# Design review: a nanobody against a putative pterin-4-alpha-carbinolamine dehydratase

Target, a putative pterin-4-alpha-carbinolamine dehydratase from Gammaproteobacteria: MCNRMDQQEIEKQLQVLNSKINNKWLLSNDRIKKEFKFRDFNEALNFMVRVGRHAEDLDHHPDWCNVYDIVSIELTTHSAKGITELDLSLASRIEEESILARP

Starting binder, a 121-residue nanobody (VHH): QVQLVESGGGLVQAGGSLRLSCAASGYIDDFAFMGWFRQAPGKEREGVAAMVSIGDRTLYADSVKGRFTISRDKGKNTVYLQMDSLKPEDTATYYCAAEDARSREPYAVQWGQGTQVTVSS

A model of the two together, with the target as the first chain:
Amino acid sequence: MCNRMDQQEIEKQLQVLNSKINNKWLLSNDRIKKEFKFRDFNEALNFMVRVGRHAEDLDHHPDWCNVYDIVSIELTTHSAKGITELDLSLASRIEEESILARP
Amino acid sequence: QVQLVESGGGLVQAGGSLRLSCAASGYIDDFAFMGWFRQAPGKEREGVAAMVSIGDRTLYADSVKGRFTISRDKGKNTVYLQMDSLKPEDTATYYCAAEDARSREPYAVQWGQGTQVTVSS
């Protein structure tokens, strides 16, 4: 069950996530957003494949694009018209997948 | 400021086991992860295994799942890599790595000097 979070709860949970990473997720327009840079295109593509497995497991998928070695990710829950716990859960898994691809 | 010291590398026959250790000297309370990367001659460095600080999670490259186990000593900033069922393809220099969550440099990983693992056929 995933209900739309209010602004205060979003900021609280986002602060917890961001406290343990260098590059922060940014909150904007009912979305959390982050760019990831990789060593090359193949590493970016491999990262997206690994994240895709988690998205399928959660039945929750990112809005994202890839340009060369950059993957830009935005997360929101369309059915809730805002951010839910699923968005934060996927963001955490995305952070984990980016670790083994450190340049 | 953190310094990473690896140990436990060596020569082993295929099917054998090795245990690598990585001790962090200095103060480290806010790491994003500690883990292991490896690089074989003529190849790019690749991630092997990591412990992520949030949630006490462990991560493994697909190529080592089921064979390698990362663990830590709760009382010390020491991370271990137990490598079982070793294959010649695992031959590489293994580097301990850590990333401070408060570093201002994106993806600024602190690296150890590396320890050689050689798996003979």

The site takes in the target's last helix (E96, I99, L100), its tail (R102, P103), and nearby K20, N22 and R39. Binder F33, V52 and L59 gather around target I99. Salt bridges join binder E44 to target R39, binder R57 to target E96, and binder E99 to target R102. Numbering runs sequentially along each chain and follows no antibody scheme.

All structures and binding outcomes here are computed, and none is an experimental measurement. Each trial mutates the working design, which is the best binder so far.

## Trial 1

Predicted affinity after V to Y at position 52, S to T at position 53 and S to I at position 103 stands below that of the starting design. Binder V52 rests against target I99, while both serines only graze the target. Tyrosine may fit poorly there, but the variant has no reliable pose to confirm it.

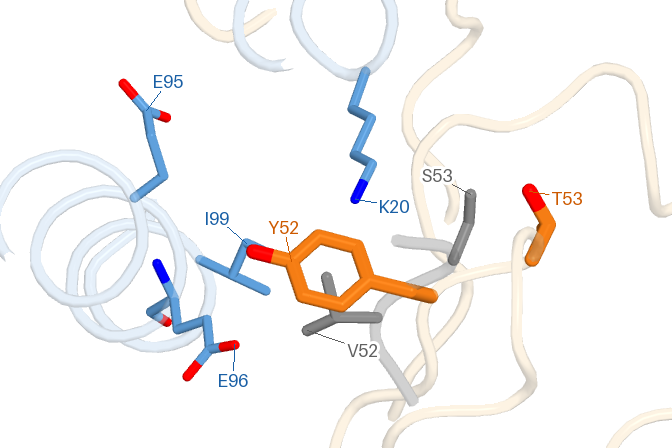
V to Y at position 52 and S to T at position 53 near target K20, E96 and I99, with old side chains gray, new ones orange and target residues blue. Each close-up shows one of several predicted models, with close polar atoms joined by dashes; the text goes by what most predictions agree on, which may be fewer bonds.

## Trial 2

What D to P at position 30, E to T at position 105 and Y to R at position 107 do to predicted binding is weaken it. Of the original residues, only Y107 makes a firm contact, against target R102. An arginine there could be repelled, although the new geometry is uncertain.

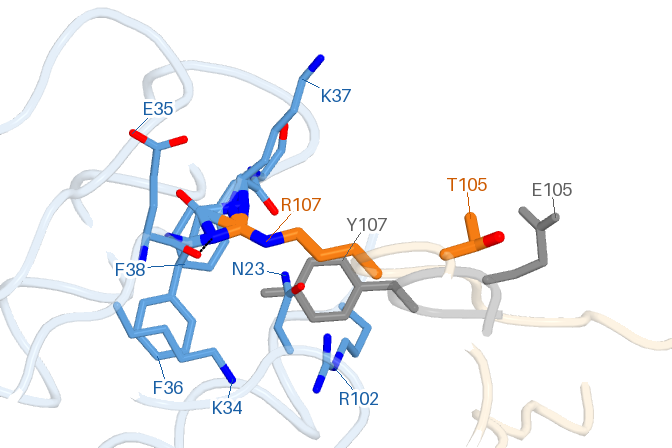
Y to R at position 107 and E to T at position 105, with target N23, K34 to F38 and R102.

## Trial 3

According to the prediction, V to L at position 52, L to Y at position 59 and S to E at position 103 make the binder far worse at holding the target. Binder V52 and L59 both meet target I99, and L59 also covers target E96 and L100. Larger side chains may disturb that fit, but the variant cannot be placed confidently.

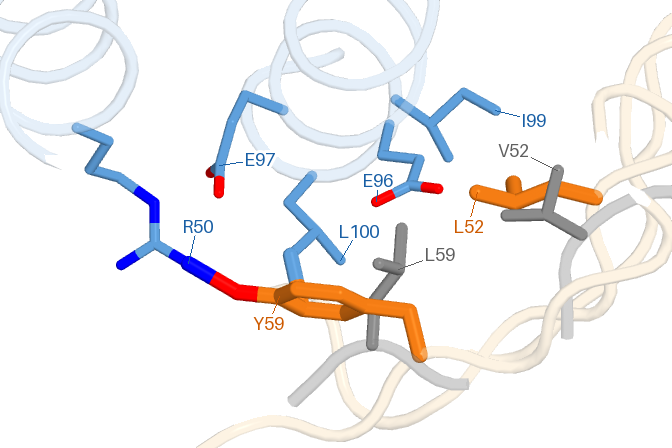
L to Y at position 59 and V to L at position 52, with target E96, I99 and L100.

## Trial 4

Computed affinity after E to D at position 99, Y to W at position 107 and V to L at position 109 stands far below that of the working design. All three original CDR3 residues contact target R102. Their chemistry is preserved, yet no dependable pose emerges, which suggests that size matters. The shorter aspartate, for instance, may miss the salt bridge.

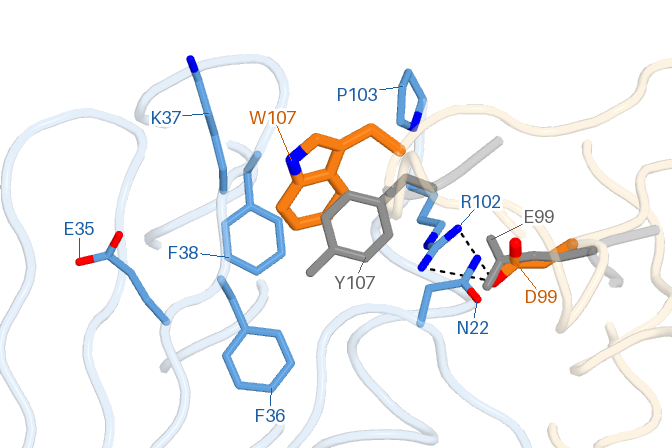
Y to W at position 107 and E to D at position 99, with target N22, R102 and P103.

## Trial 5

What D to R at position 100 does to modelled binding is strengthen it, and the mutation joins the working design. This CDR3 residue hydrogen-bonds to target N22 through its backbone both before and after, so the benefit appears indirect, perhaps from a resettled loop.

Binder R102 gains contact with target S19 and a backbone-to-backbone hydrogen bond with target I21. Binder A32 also reaches I21, while binder I54 leaves target K20.

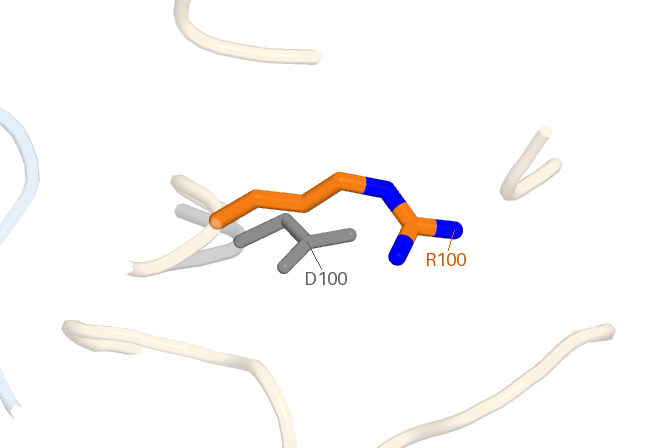
D to R at position 100, with no target residue near enough to draw.

## Trial 6

According to the prediction, L to N at position 59, A to R at position 101 and Y to Q at position 107 leave the binder much worse at holding the target. The original residues lie against the target's last helix, K20 and R102, respectively. Losing nonpolar surface is a plausible cause, though the variant's placement is unresolved.

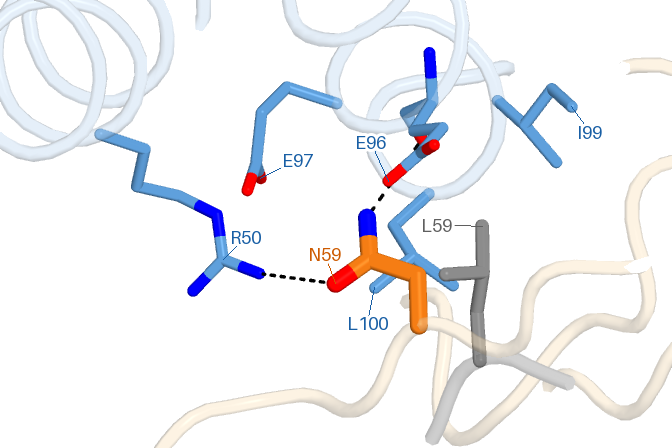
L to N at position 59, with target E96, I99 and L100.

## Trial 7

Expected affinity after A to Y at position 32, V to F at position 52 and A to P at position 101 stands far below that of the working design. Both new rings reach target I99, but position 101 loses target K20.

The binder shifts, so that its Y60 and D62 engage target R50, its F33 and F37 leave target R102, and F37 also leaves target L100. These losses may outweigh the gains, or proline may distort CDR3.

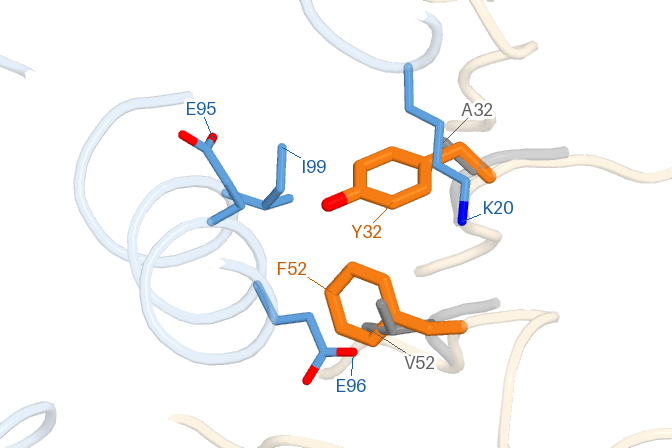
A to Y at position 32 and V to F at position 52 near target K20, E96 and I99, with the old binder overlaid on the new pose.

## Trial 8

What A to L at position 32, L to G at position 59 and P to V at position 106 do to computed binding is weaken it sharply. Binder A32 touches target I21, and P106 is peripheral. Glycine removes the side chain covering target E96, I99 and L100, a likely cost that cannot be checked without a trustworthy pose.

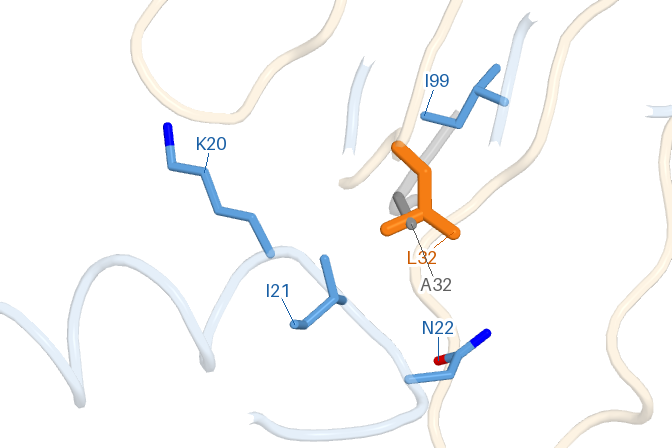
A to L at position 32, with target K20, I21, N22 and I99.

## Trial 9

Together, F to Y at position 33, V to T at position 52 and P to V at position 106 are predicted to make the binder far worse at holding the target. Binder Y33 keeps target I99 and R102, and T52 adds a hydrogen bond to target E96. Binder I54 changes partners, A32 loses target I21 and F37 loses target L100. Burying hydroxyls beside a hydrophobic residue may cost more than the new bond returns.

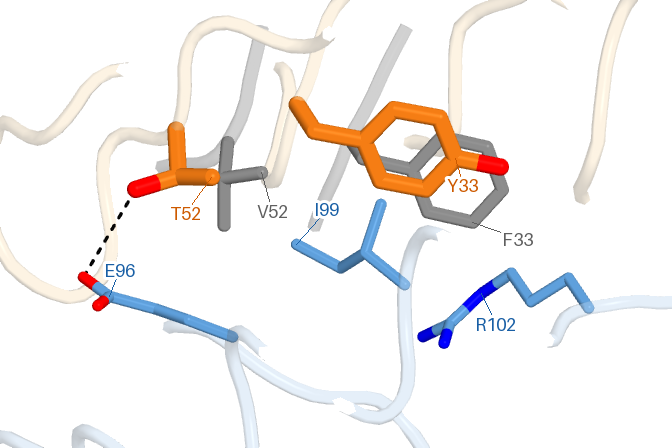
F to Y at position 33 and V to T at position 52, with target E96, I99 and R102.

## Trial 10

Predicted affinity after E to M at position 99 stands far below that of the working design. The glutamate touches target N22 and pairs with target R102, whereas the methionine variant finds no convincing pose. The salt bridge probably anchors this arrangement, and a neutral side chain cannot supply it.

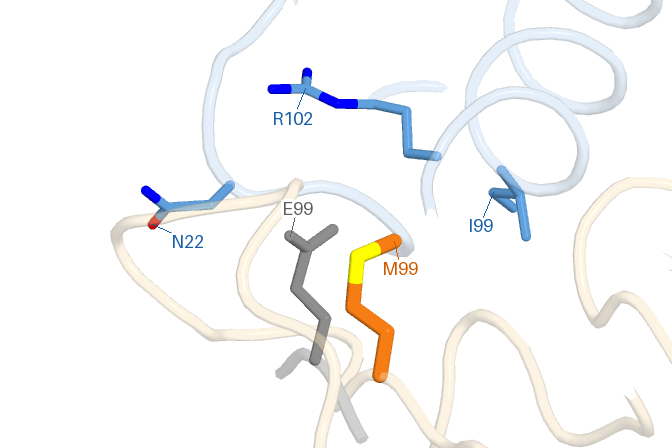
E to M at position 99, with target N22, I99 and R102.

## Trial 11

What A to W at position 32, G to R at position 55 and R to Y at position 102 do to modelled binding is weaken it greatly. Binder W32 spreads across target K20, I21, E95 and I99, and R55 forms a salt bridge with target E96. However, position 102 loses its backbone bond to target I21, and binder V52 comes off target I99. The added contacts may displace more useful ones.

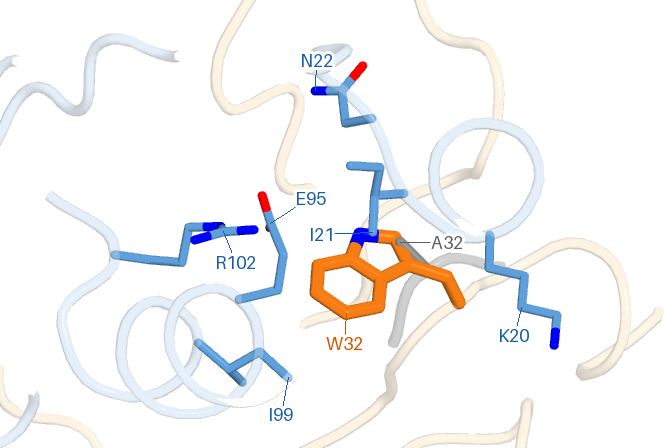
A to W at position 32, with target K20, I21, E95 and I99.

## Trial 12

According to the prediction, A to Y at position 32, V to F at position 52 and E to M at position 99 make the binder better at holding the target. All three are carried forward.

The pose shifts, with binder Y32 on target I99 and F52 on both E96 and I99. Binder M99 only brushes target K20, and the salt bridge to target R102 is gone. Binder F33 and F37 also leave that arginine, while F37 gains target P103 and L59 gains target E97.

The same rings accompany a large predicted loss in trial 7, as does methionine alone in trial 10, so the effects depend on context. Possibly the rings favor a pose that no longer needs the salt bridge.

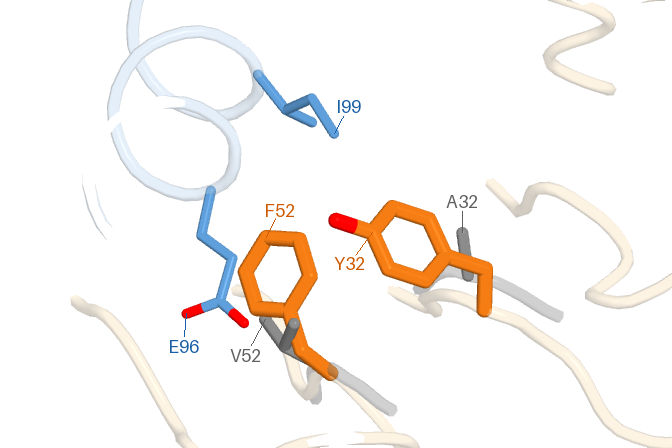
A to Y at position 32 and V to F at position 52 near target E96 and I99, with the old binder overlaid on the new pose.

## Trial 13

Computed affinity after F to T at position 52, S to A at position 103 and P to G at position 106 stands far below that of the working design. Among the original residues, only F52 has substantial contacts, with target E96 and I99. Losing its ring may matter, and glycine may loosen CDR3, but the structure is too uncertain to tell.

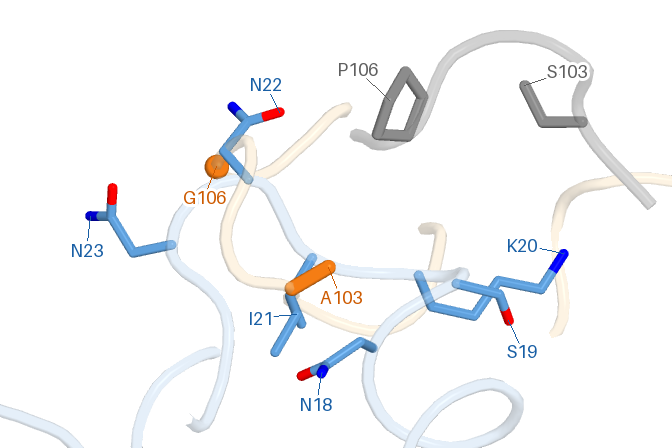
S to A at position 103 and P to G at position 106 near target N18 to N23, with the variant overlaid on the earlier pose.

## Trial 14

What P to L at position 106 does to predicted binding is leave it about as it is. Proline skims target S19, I21 and N22, and leucine makes no lasting contact, which suggests a minor role at the edge of the interface. The working design keeps proline.

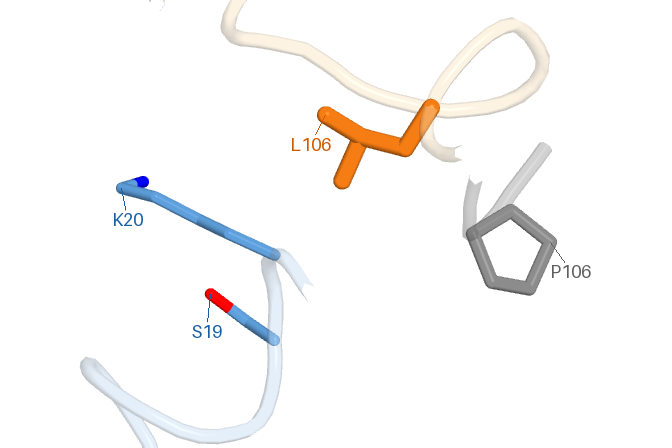
P to L at position 106 near target S19 and K20, with the old binder overlaid on the new pose.

## Trial 15

According to the prediction, I to T at position 28, P to L at position 106 and V to R at position 109 make the binder no clearly better or worse at holding the target. Position 28 stays out of contact, binder L106 meets target K20, and R109 lightly touches target I99, R102 and P103. Binder R45 also reaches P103. These contacts bring no evident net benefit, and none of the mutations is kept.

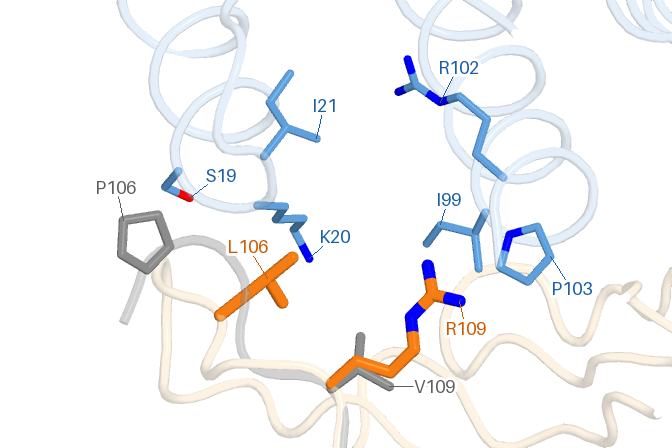
P to L at position 106 and V to R at position 109 near target K20, I99, R102 and P103, with the old binder overlaid on the new pose.

## Trial 16

Expected affinity after F to I at position 33, M to Y at position 99 and R to M at position 102 stands far below that of the working design. Binder F33 sits on target I99, while binder M99 and R102 only graze target K20. Removing the F33 ring is one possible cause, but no credible pose is available to test it.

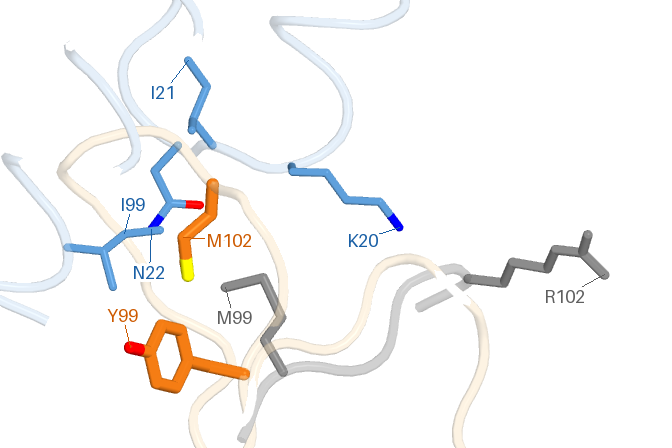
R to M at position 102 and M to Y at position 99 near target K20, I21, N22 and I99, with the variant overlaid on the earlier pose.

## Trial 17

What F to S at position 52 does to computed binding is weaken it. Serine gives up the contacts with target E96 and I99, and the binder shifts. Its Y32 and L59 find other partners, but its Y60 loses a backbone hydrogen bond to target R50. This single mutation suggests that the ring both covers the helix and helps orient the binder.

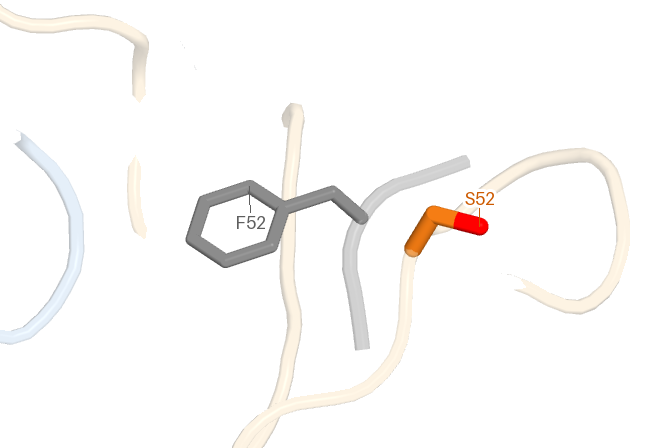
F to S at position 52, with the old binder overlaid on the new pose and no target residue near enough to draw.

## Trial 18

According to the prediction, I to V at position 54, R to V at position 100 and V to R at position 109 make the binder better at holding the target. All three are kept.

Where V109 has no stable contact, binder R109 hydrogen-bonds to the backbone of target I99 and R102 and joins binder R45 against target P103. Arginine suits the exposed carbonyls typical of a helix end. Binder V54 just brushes target E96, and position 100 is out of contact before and after. R109 also appears in trial 15 without these bonds or a gain, so it cannot take sole credit.

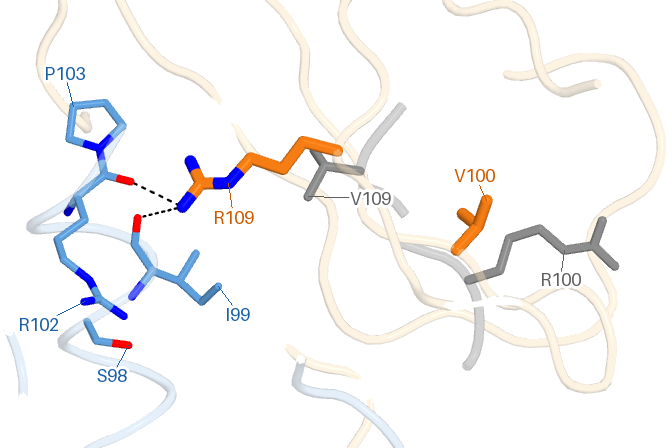
V to R at position 109 and R to V at position 100, with target S98, I99, R102 and P103.

## What the target wants from a binder

The best design comes from trial 18 and is predicted to bind far better than the start. It differs by Y32, F52, V54, M99, V100 and R109.

Final sequence: QVQLVESGGGLVQAGGSLRLSCAASGYIDDFYFMGWFRQAPGKEREGVAAMFSVGDRTLYADSVKGRFTISRDKGKNTVYLQMDSLKPEDTATYYCAAMVARSREPYARQWGQGTQVTVSS

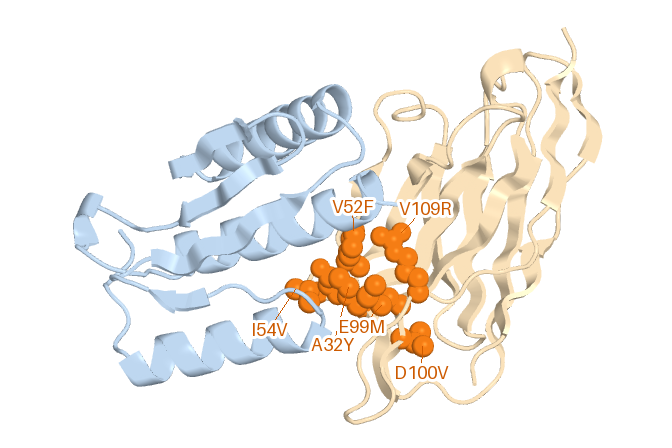
The final complex, with the target pale blue, the binder pale orange and side chains that differ from the start as orange spheres.

The predictions favor aromatic cover over target I99, supplied in the confidently modelled final interface by binder Y32, F33 and F52. Beside it, they favor an aliphatic L59 against target E96 and E97. At the end of the helix, a long hydrogen-bond donor, binder R109, reaches the target backbone, while binder F37, R45 and W111 surround target P103. Binder Y32 and Y107 lie against target K20.

Complementary charges complete the interface: binder E44 with target R39, binder R57 with target E96, and binder D62 with target R50 and R53. These binder residues are never mutated, so their value is inferred from structure alone.

The predictions disfavor shrinking binder F52 to a small polar residue. Variants that replace binder F33, L59, A101 or Y107 also fare worse, although always with other mutations present. Binder position 99 appears to need glutamate while it pairs with target R102, and methionine is favored there only alongside Y32 and F52. Those three positions are best judged as a set, and added bulk or extra contacts alone are a poor guide to predicted affinity.